Minibinder variants against a Kribbella DUF2188 domain-containing protein

The target is a DUF2188 domain-containing protein from Kribbella.

Target sequence: MADPVELTVVQVRDGDRWRGVAVIDGRNYPDRASFDQAVMDAFDTLAELRIPSQLATRDVTATEPPSQLPAWYDYRKTLAPKGAGETE

Starting binder sequence: SRYHAIAFIVESEEEAERVQREAREVYRRIAARAARPVELEIRVRRKRGGRVLVVIFTNSEEVLRELQ

In silico complex, binder last:
């Protein structure tokens, strides 16, 4: 049996609730290691910005429609307006 | 197959150890009474300035809630 492909929803704290803001969709990654790296990158990035967050992961099939939430790396661009430059 | 994760950034290794101990204690308490297997995995990444990222993965919403 092939291993299931997973989709992770990145959620951030919004008042007393968790709001989905991005997805890490395993269907867009060449292997499990690159998917796992993206998950850890999301937490690393959000923790550095002091944004309370959690992730929720589930299985996804090839026929499921794309999420309406942005991909993690597109969302990440909106979090770092300085473009990761070293200038201050 | 359904997992949740939460992250903590703390200011020292000592604080990171306390977070891990608390997570394991919560896990043991909940797992002892759970009808289904409860899983816990902890990953740690050191950051600049002595800060530590602790990421806790679990299949249990109850464990997650107790750590928030």
């Amino acid at each position: 049996m092939a291993d299931p492909v997973e989709l992770t929803v990145v959620q951030v704290r919004d008042g007393d609730r968790w709001r989905g803001v991005a997805v890490i969709d395993g269907r867009n990654y060449p292997d499990r290691a690159s998917f796992d790296q993206a998950v850890m990158d999301a937490f690393d990035t959000l923790a550095e910005l002091r944004i309370p967050s959690q992730l929720a992961t589930r299985d996804v099939t090839a026929t499921e429609p794309p999420s309406q939430l942005p991909a993690w790396y597109d969302y990440r661009k909106t979090l770092a307006p300085k473009g990761a430059g070293e200038t201050e | 197959s359904r997992y949740h994760a939460i992250a903590f950034i703390v200011e020292s290794e000592e604080e990171a150890e306390r977070v891990q101990r608390e997570a394991r204690e919560v896990y043991r308490r909940i797992a002892a009474r759970a009808a289904r297997p409860v899983e816990l995995e902890i990953r740690v990444r050191r950051k600049r300035g002595g800060r530590v990222l602790v990421v806790i993965f679990t299949n249990s919403e109850e464990v997650l809630r107790e750590l928030q």

All structures and effects on binding described here are computed, not measured.

The first change is I9L, in strand 1 of the binder. The starting design has no reliable placement on the target, so I9 has no contacts to describe. The variant is predicted to bind far more tightly and becomes the baseline. L9 rests against target A47 and E48 in a helix. Leucine branches farther from the backbone than isoleucine, which may let it fit this surface better.

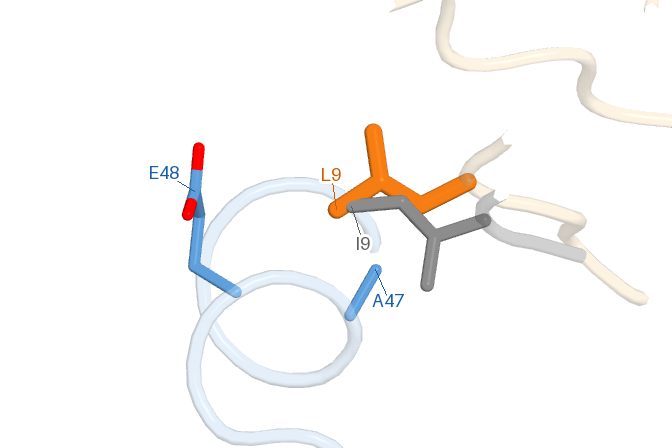
I9L beside target A47 and E48, with the old side chain in gray, the new one in orange and target residues in blue. The close-ups each come from a single predicted structure, whose polar contacts are dashed; a bond that most other predictions lack is treated as absent in the text.

K47P changes a strand 2 lysine that forms salt bridges with target D44 and E48. Predicted binding is greatly reduced, and the baseline keeps K47. The variant has no dependable docked position. Proline removes both the positive charge and a backbone NH, so it probably costs the salt bridges and disturbs the strand as well.

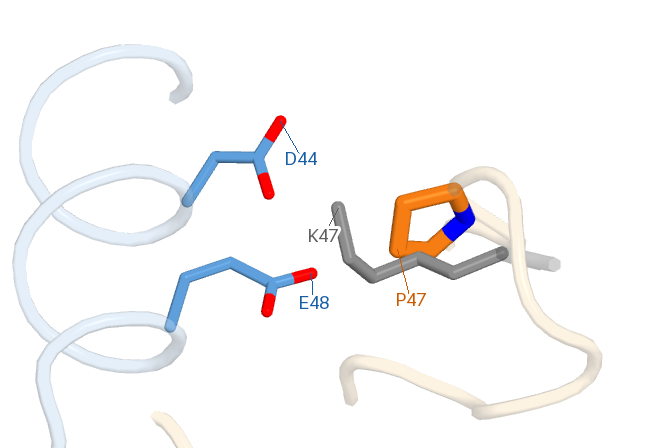
K47P overlaid on the baseline pose, near target D44 and E48.

Q68N shortens the binder's C-terminal residue, which lies against target W18 and hydrogen-bonds to Q54. This variant is predicted to bind more weakly and is set aside. N68 only grazes those two residues, suggesting that the amide needs glutamine's reach. Binder R43 also loses its contacts with target D36 and M40, and binder F57 leaves target V39.

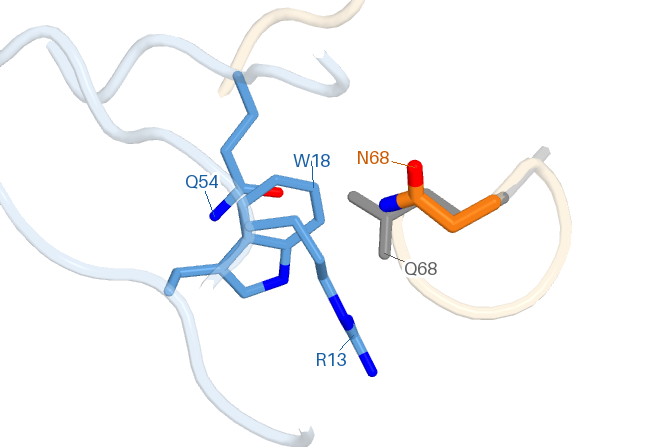
Q68N with target R13, W18 and Q54.

Y3E and A7F come together in strand 1, where Y3 makes a backbone hydrogen bond with target T57 and A7 touches target F43. The pair is predicted to destabilize the complex strongly and is dropped. E3 keeps the backbone bond, and F7 reaches target F43, L46, A47 and S53. Binder R45 gains a salt bridge to target D41, while binder L9 loses target E48. The new ring may crowd L9, or the glutamate may be unwelcome near target E6, but the two effects cannot be separated.

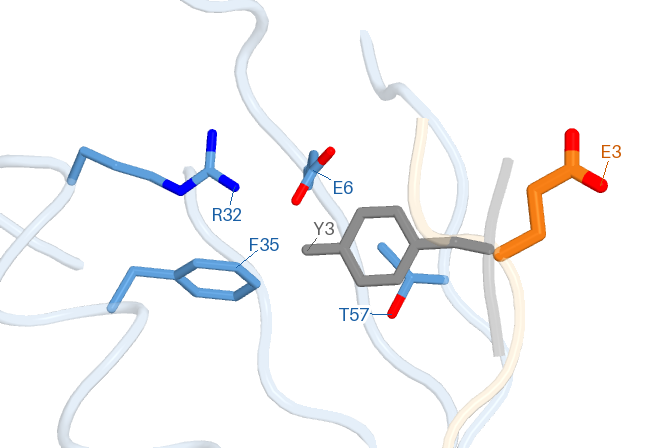
Y3E with target E6, R32, F35 and T57.

The next variant combines R43A and Q68F. R43, in strand 2, pairs with target D36 and lies against M40, while Q68 contacts target W18 and Q54. Predicted binding is much reduced, so neither change stays. A43 has no lasting contact, F68 sits against target R13, W18 and P52, and binder E11 gains a salt bridge to target R50. Binder K47, L53 and V55 lose packing against target E48, D44 and M40, respectively. The gains apparently do not repay the lost polar bonds and the looser hold on the helix.

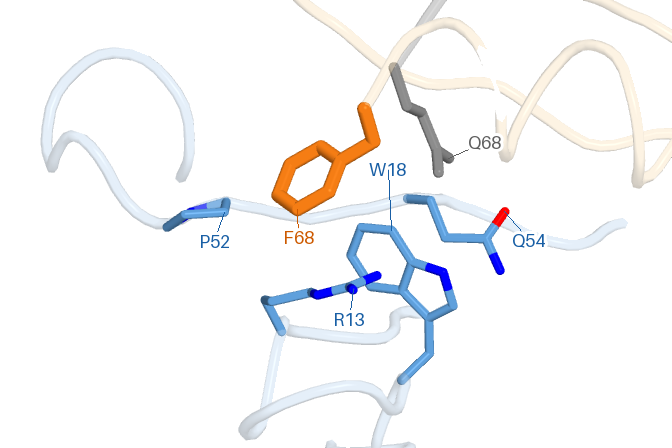
Q68F with target R13, W18, P52 and Q54.

V44L and F57A alter strands 2 and 3. V44 has no persistent target contact, and F57 touches target V39. The variant is predicted to bind more tightly, and both changes enter the baseline. Neither new side chain engages the target steadily. Binder H4 now meets target A56, while binder R43 loses its salt bridge to target D36. These contacts do not readily explain the improvement.

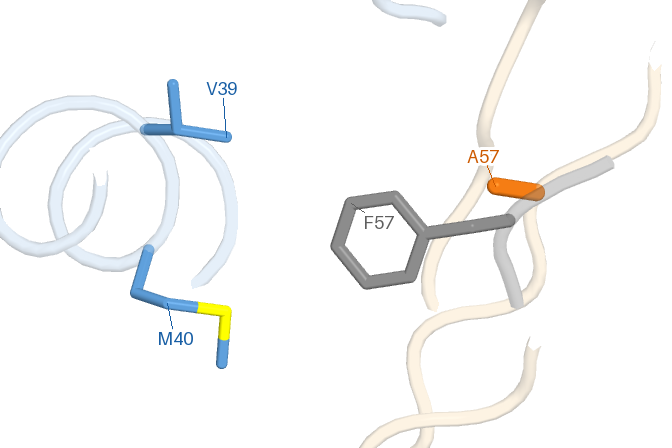
F57A with target V39 and M40.

Y3T and A5S both fall in strand 1. The Y3 side chain hydrogen-bonds to target E6 and lies against E6 and T57, A5 touches target F43, and their backbones pair with target T57 and L55, respectively. Predicted binding is improved, and the baseline takes both changes. T3 and S5 preserve the backbone bonds, S5 still touches target F43, and binder R45 gains a salt bridge to target D41. The tyrosine contacts appear dispensable. Threonine's preference for strands may help the pairing, although neither change is tested alone.

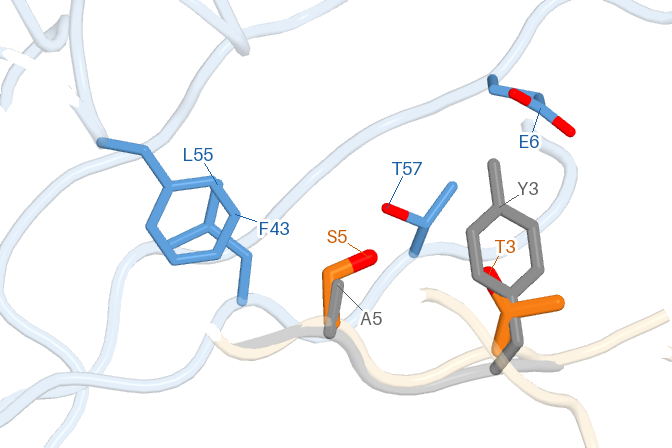
Y3T and A5S with target E6, F43, L55 and T57.

L9G and L53K replace two leucines: L9 against target A47 and E48, and L53, in strand 3, against target F43 and D44. Together they are predicted to destabilize the complex severely, and both leucines stay. No reliable binding mode emerges. Glycine has no side chain to pack, and lysine brings a charge to a partly nonpolar patch, so either could be responsible.

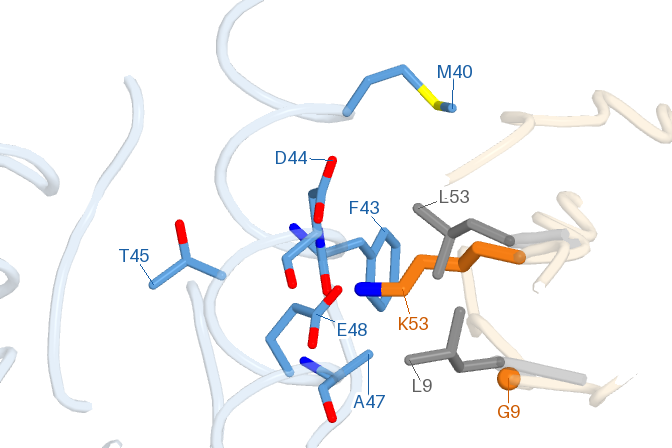
L53K and L9G overlaid on the baseline pose, with target M40, F43, D44, T45, A47 and E48.

In R2V with A7V, the old residues are a loop arginine that brushes target T57 and R58 and the alanine against target F43. The variant is predicted to bind far more weakly and is discarded. Its position on the target is uncertain. Space at binder position 7 may be tight, as the A7F variant also hints, but losing a positive charge against an acidic target could matter too.

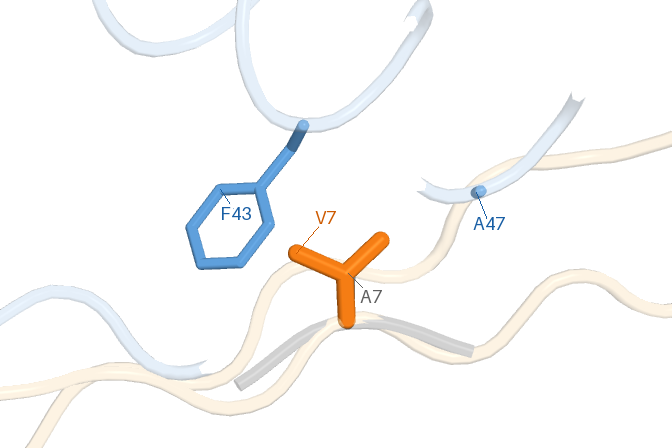
A7V overlaid on the baseline pose, with target F43 and A47.

Q68F now appears alone, replacing the glutamine that hydrogen-bonds to target Q54. Predicted binding is sharply reduced, and Q68 remains. The binder can no longer be placed with confidence. Phenylalanine cannot supply a side-chain hydrogen bond, and together with Q68N this suggests that both polarity and length matter here.

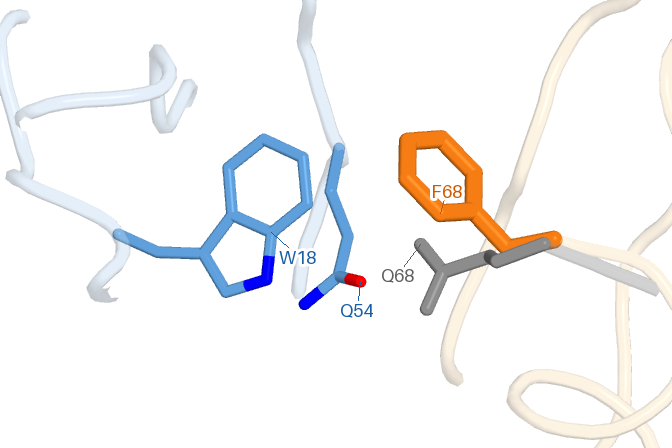
Q68F overlaid on the baseline pose, with target W18 and Q54.

A57R changes a strand 3 alanine that has no regular partner on the target. The change is predicted to stabilize the complex and joins the baseline. R57 forms a salt bridge with target E6, though it also approaches the positive charge of target R32, and binder H4 loses contact with target Q54. The new ion pair, out of reach for alanine and unavailable to the original phenylalanine, probably outweighs these costs.

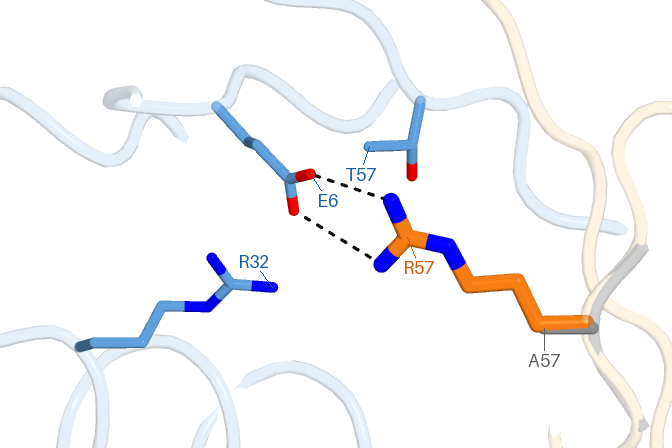
A57R with target E6, R32 and T57.

L53F and Q68M replace the leucine on target F43 and D44 and the glutamine bonded to target Q54. This variant is predicted to bind much more weakly, leaving the baseline as it is. It yields no trustworthy interface. Methionine has roughly glutamine's length but lacks the amide, and a rigid ring may fit poorly where leucine sat. Either or both may account for the loss.

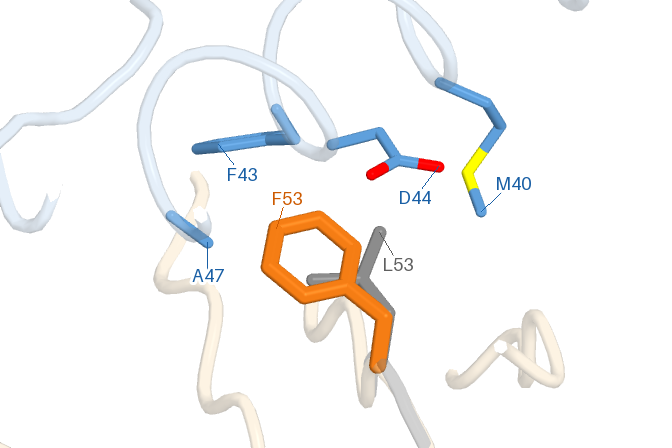
L53F overlaid on the baseline pose, with target M40, F43, D44 and A47.

S1Y enlarges the binder's N-terminal residue, which only skims target T57, R58 and D59. Predicted binding is essentially unchanged, and the baseline keeps serine. Y1 lies against target V9, A56, T57 and R58, and binder R2 gains a salt bridge to target E6 and a backbone bond to T57. Why these additions bring no benefit is unclear, though ordering a flexible terminus may offset them.

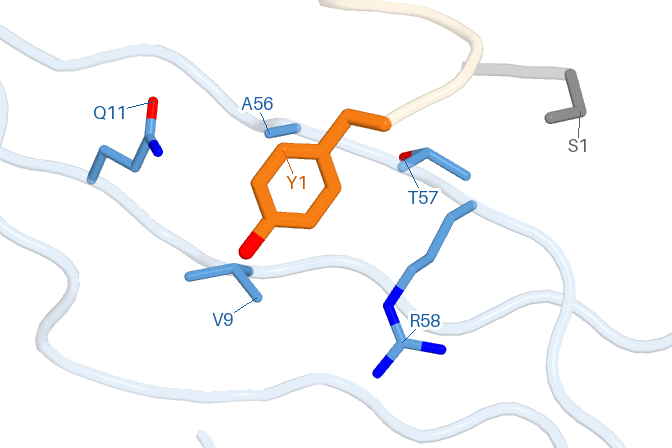
S1Y with target V9, Q11, A56, T57 and R58, the baseline binder overlaid on the variant's pose.

R45K is paired with L64Q. R45, in strand 2, lies on target M40 and forms salt bridges with D41 and D44, while L64, in helix 2, has only glancing contact with target Q54. The pair is predicted to destabilize the complex substantially and is not kept. K45 retains target M40 and D44 but loses D41. Q64 hydrogen-bonds to target Q54, and binder Q68 meets target W18. Binder H4 leaves target A56, and binder R43 loses both target M40 and the D36 salt bridge that the baseline had regained. A thinner charge network is a plausible cause, since lysine spans two carboxylates less easily than arginine, but L64Q may contribute.

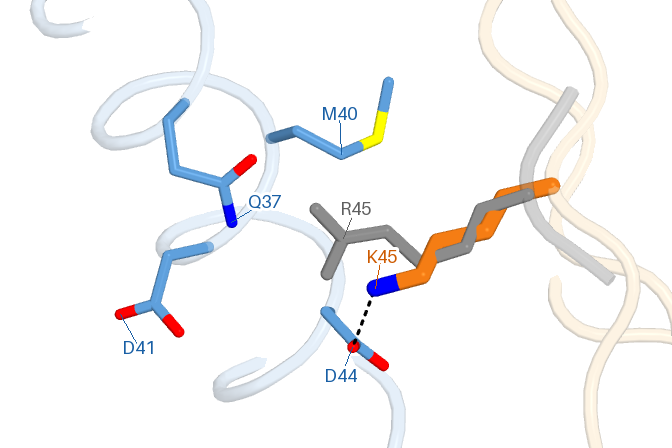
R45K with target Q37, M40, D41 and D44.

L53R alone replaces the leucine against target F43 and D44. Predicted binding is greatly reduced, and the change is rejected. The binder docks differently, and R53 finds no stable partner. Despite the nearby acid, this position seems to need nonpolar packing on target F43 more than a positive charge.

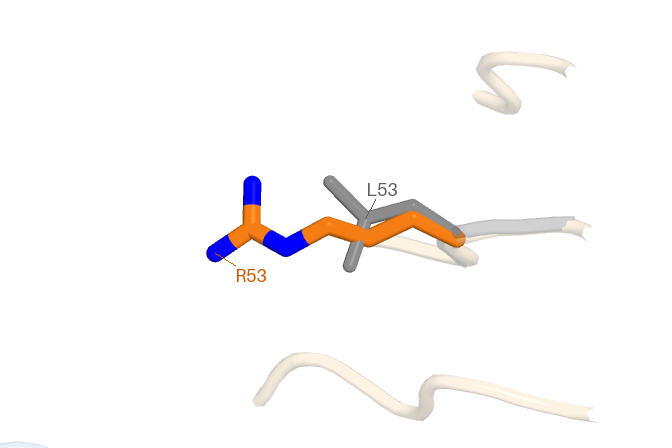
L53R, with the baseline binder overlaid on the variant's pose and no target residue near enough to draw.

K47R and L53F change the lysine paired with target D44 and E48 and the leucine on target F43 and D44. The variant is predicted to bind far more weakly and is not carried forward. No well-defined complex results. K47R preserves the charge and L53F recurs from another weakened variant, which casts suspicion on the ring, but neither change is isolated.

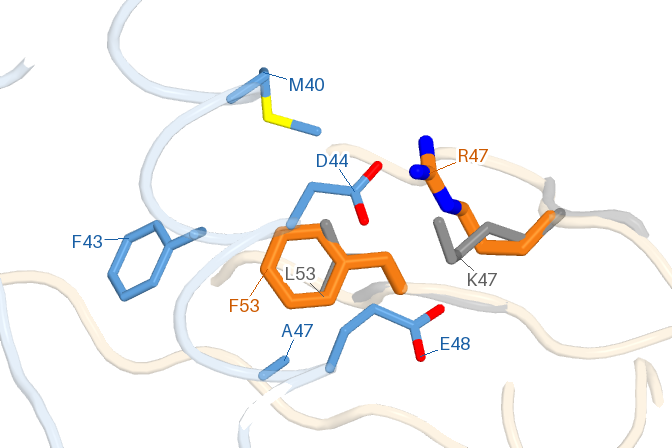
L53F and K47R overlaid on the baseline pose, with target M40, F43, D44, A47 and E48.

R45E reverses the charge of the residue that lies on target M40 and pairs with D41 and D44. It is predicted to destabilize the complex strongly, so R45 stays. The binder adopts another pose, in which E45 has no sustained target contact. Repulsion from the two aspartates likely disfavors the original arrangement.

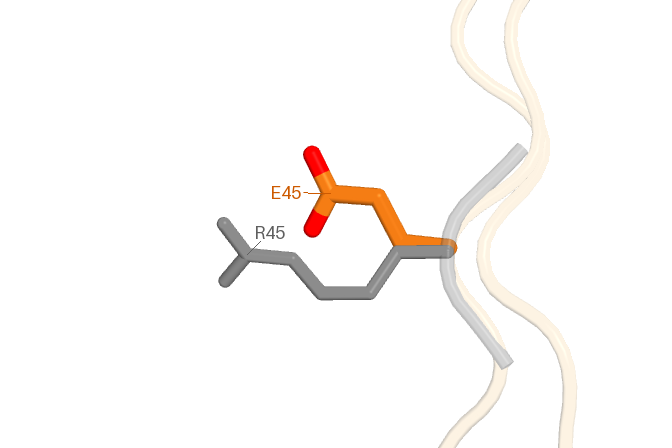
R45E, with the baseline binder overlaid on the variant's pose and no target residue within drawing range.

V55I adds one carbon to a strand 3 residue seated on target M40 and F43. Predicted binding is much reduced, and valine is retained. I55 touches the same residues, but the salt bridges from binder R43 to target D36 and from binder R45 to target D41 disappear. The extra bulk may push the binder's sheet away from the helix enough to break them.

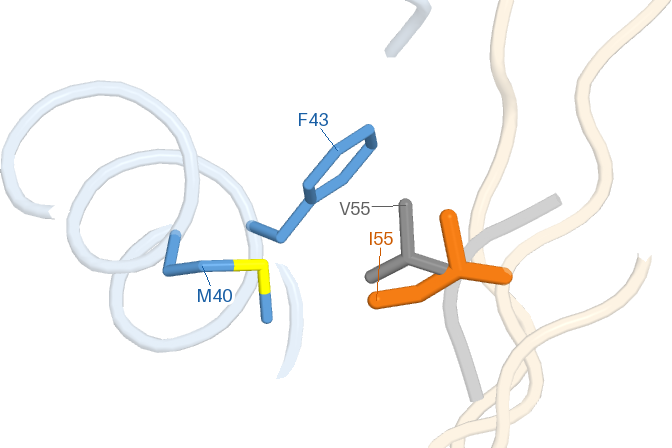
V55I with target M40 and F43.

A7K and R51G replace the alanine on target F43 and a strand 3 arginine paired with target E48. The variant is predicted to bind more weakly, and the baseline stands. The binder sits in a different pose: K7 forms a salt bridge with target E6, approaches the like charge of R32, and contacts T57 through packing and a backbone bond, while G51 just brushes target F43. A lysine too large for the old site and the loss of the E48 salt bridge could each encourage this shift.

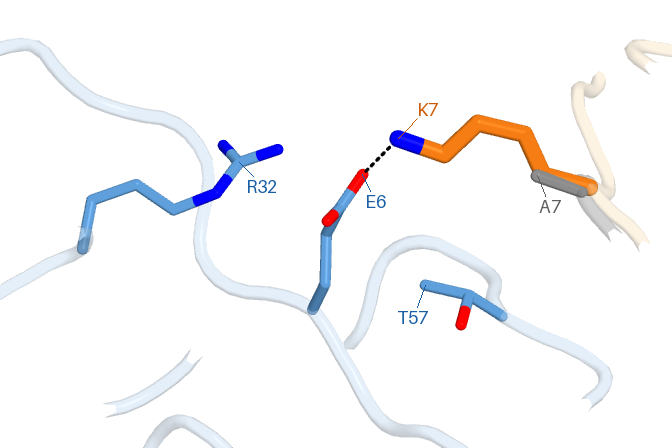
A7K with target E6, R32 and T57, the baseline binder overlaid on the variant's pose.

The best design overall is the baseline established by A57R. Relative to the start it carries Y3T, A5S, I9L, V44L and F57R, and it is predicted to bind far more tightly, with a confidently modelled interface.

Final binder sequence: SRTHSIAFLVESEEEAERVQREAREVYRRIAARAARPVELEIRLRRKRGGRVLVVIRTNSEEVLRELQ

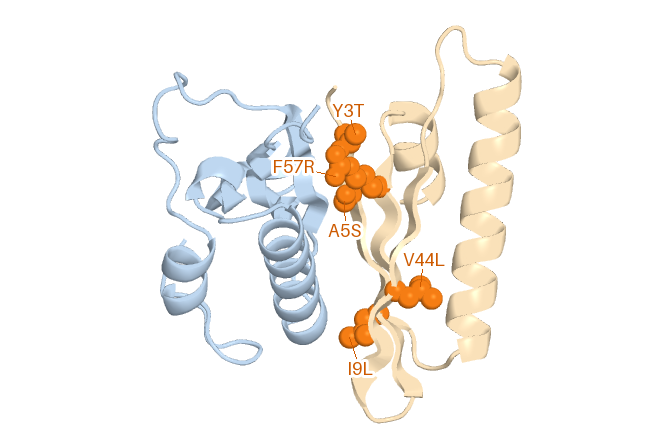
The final complex, with the target in pale blue, the binder in pale orange and side chains that differ from the start as orange spheres.

The predictions favor a binder that pairs one strand with the target's strand at L55 and T57 and lays its sheet against the helix running through target D36 to E48. Binder positions 3 and 5 supply the backbone bonds, for which threonine and serine suffice, with binder H4 and I6 resting on target A56 and Q54. The target's nonpolar patch of M40, F43 and A47 is best served by closely sized side chains: small ones at binder positions 5 and 7, leucine at 9 and 53, and valine at 55.

Around that patch, the predictions favor positive charges matched to the target's acids: binder R43 to target D36, R45 to D41 and D44, K47 to D44 and E48, R51 to E48, and R57 to E6. Glutamine at binder position 68 adds a hydrogen bond to target Q54. They disfavor proline at binder position 47, an acid at 45, a charge at 53, extra bulk at 55 and probably at 7 and 53, and a shorter or nonpolar residue at 68. Added contacts do not by themselves improve predicted binding, particularly when the existing packing and salt bridges along the helix are lost in exchange.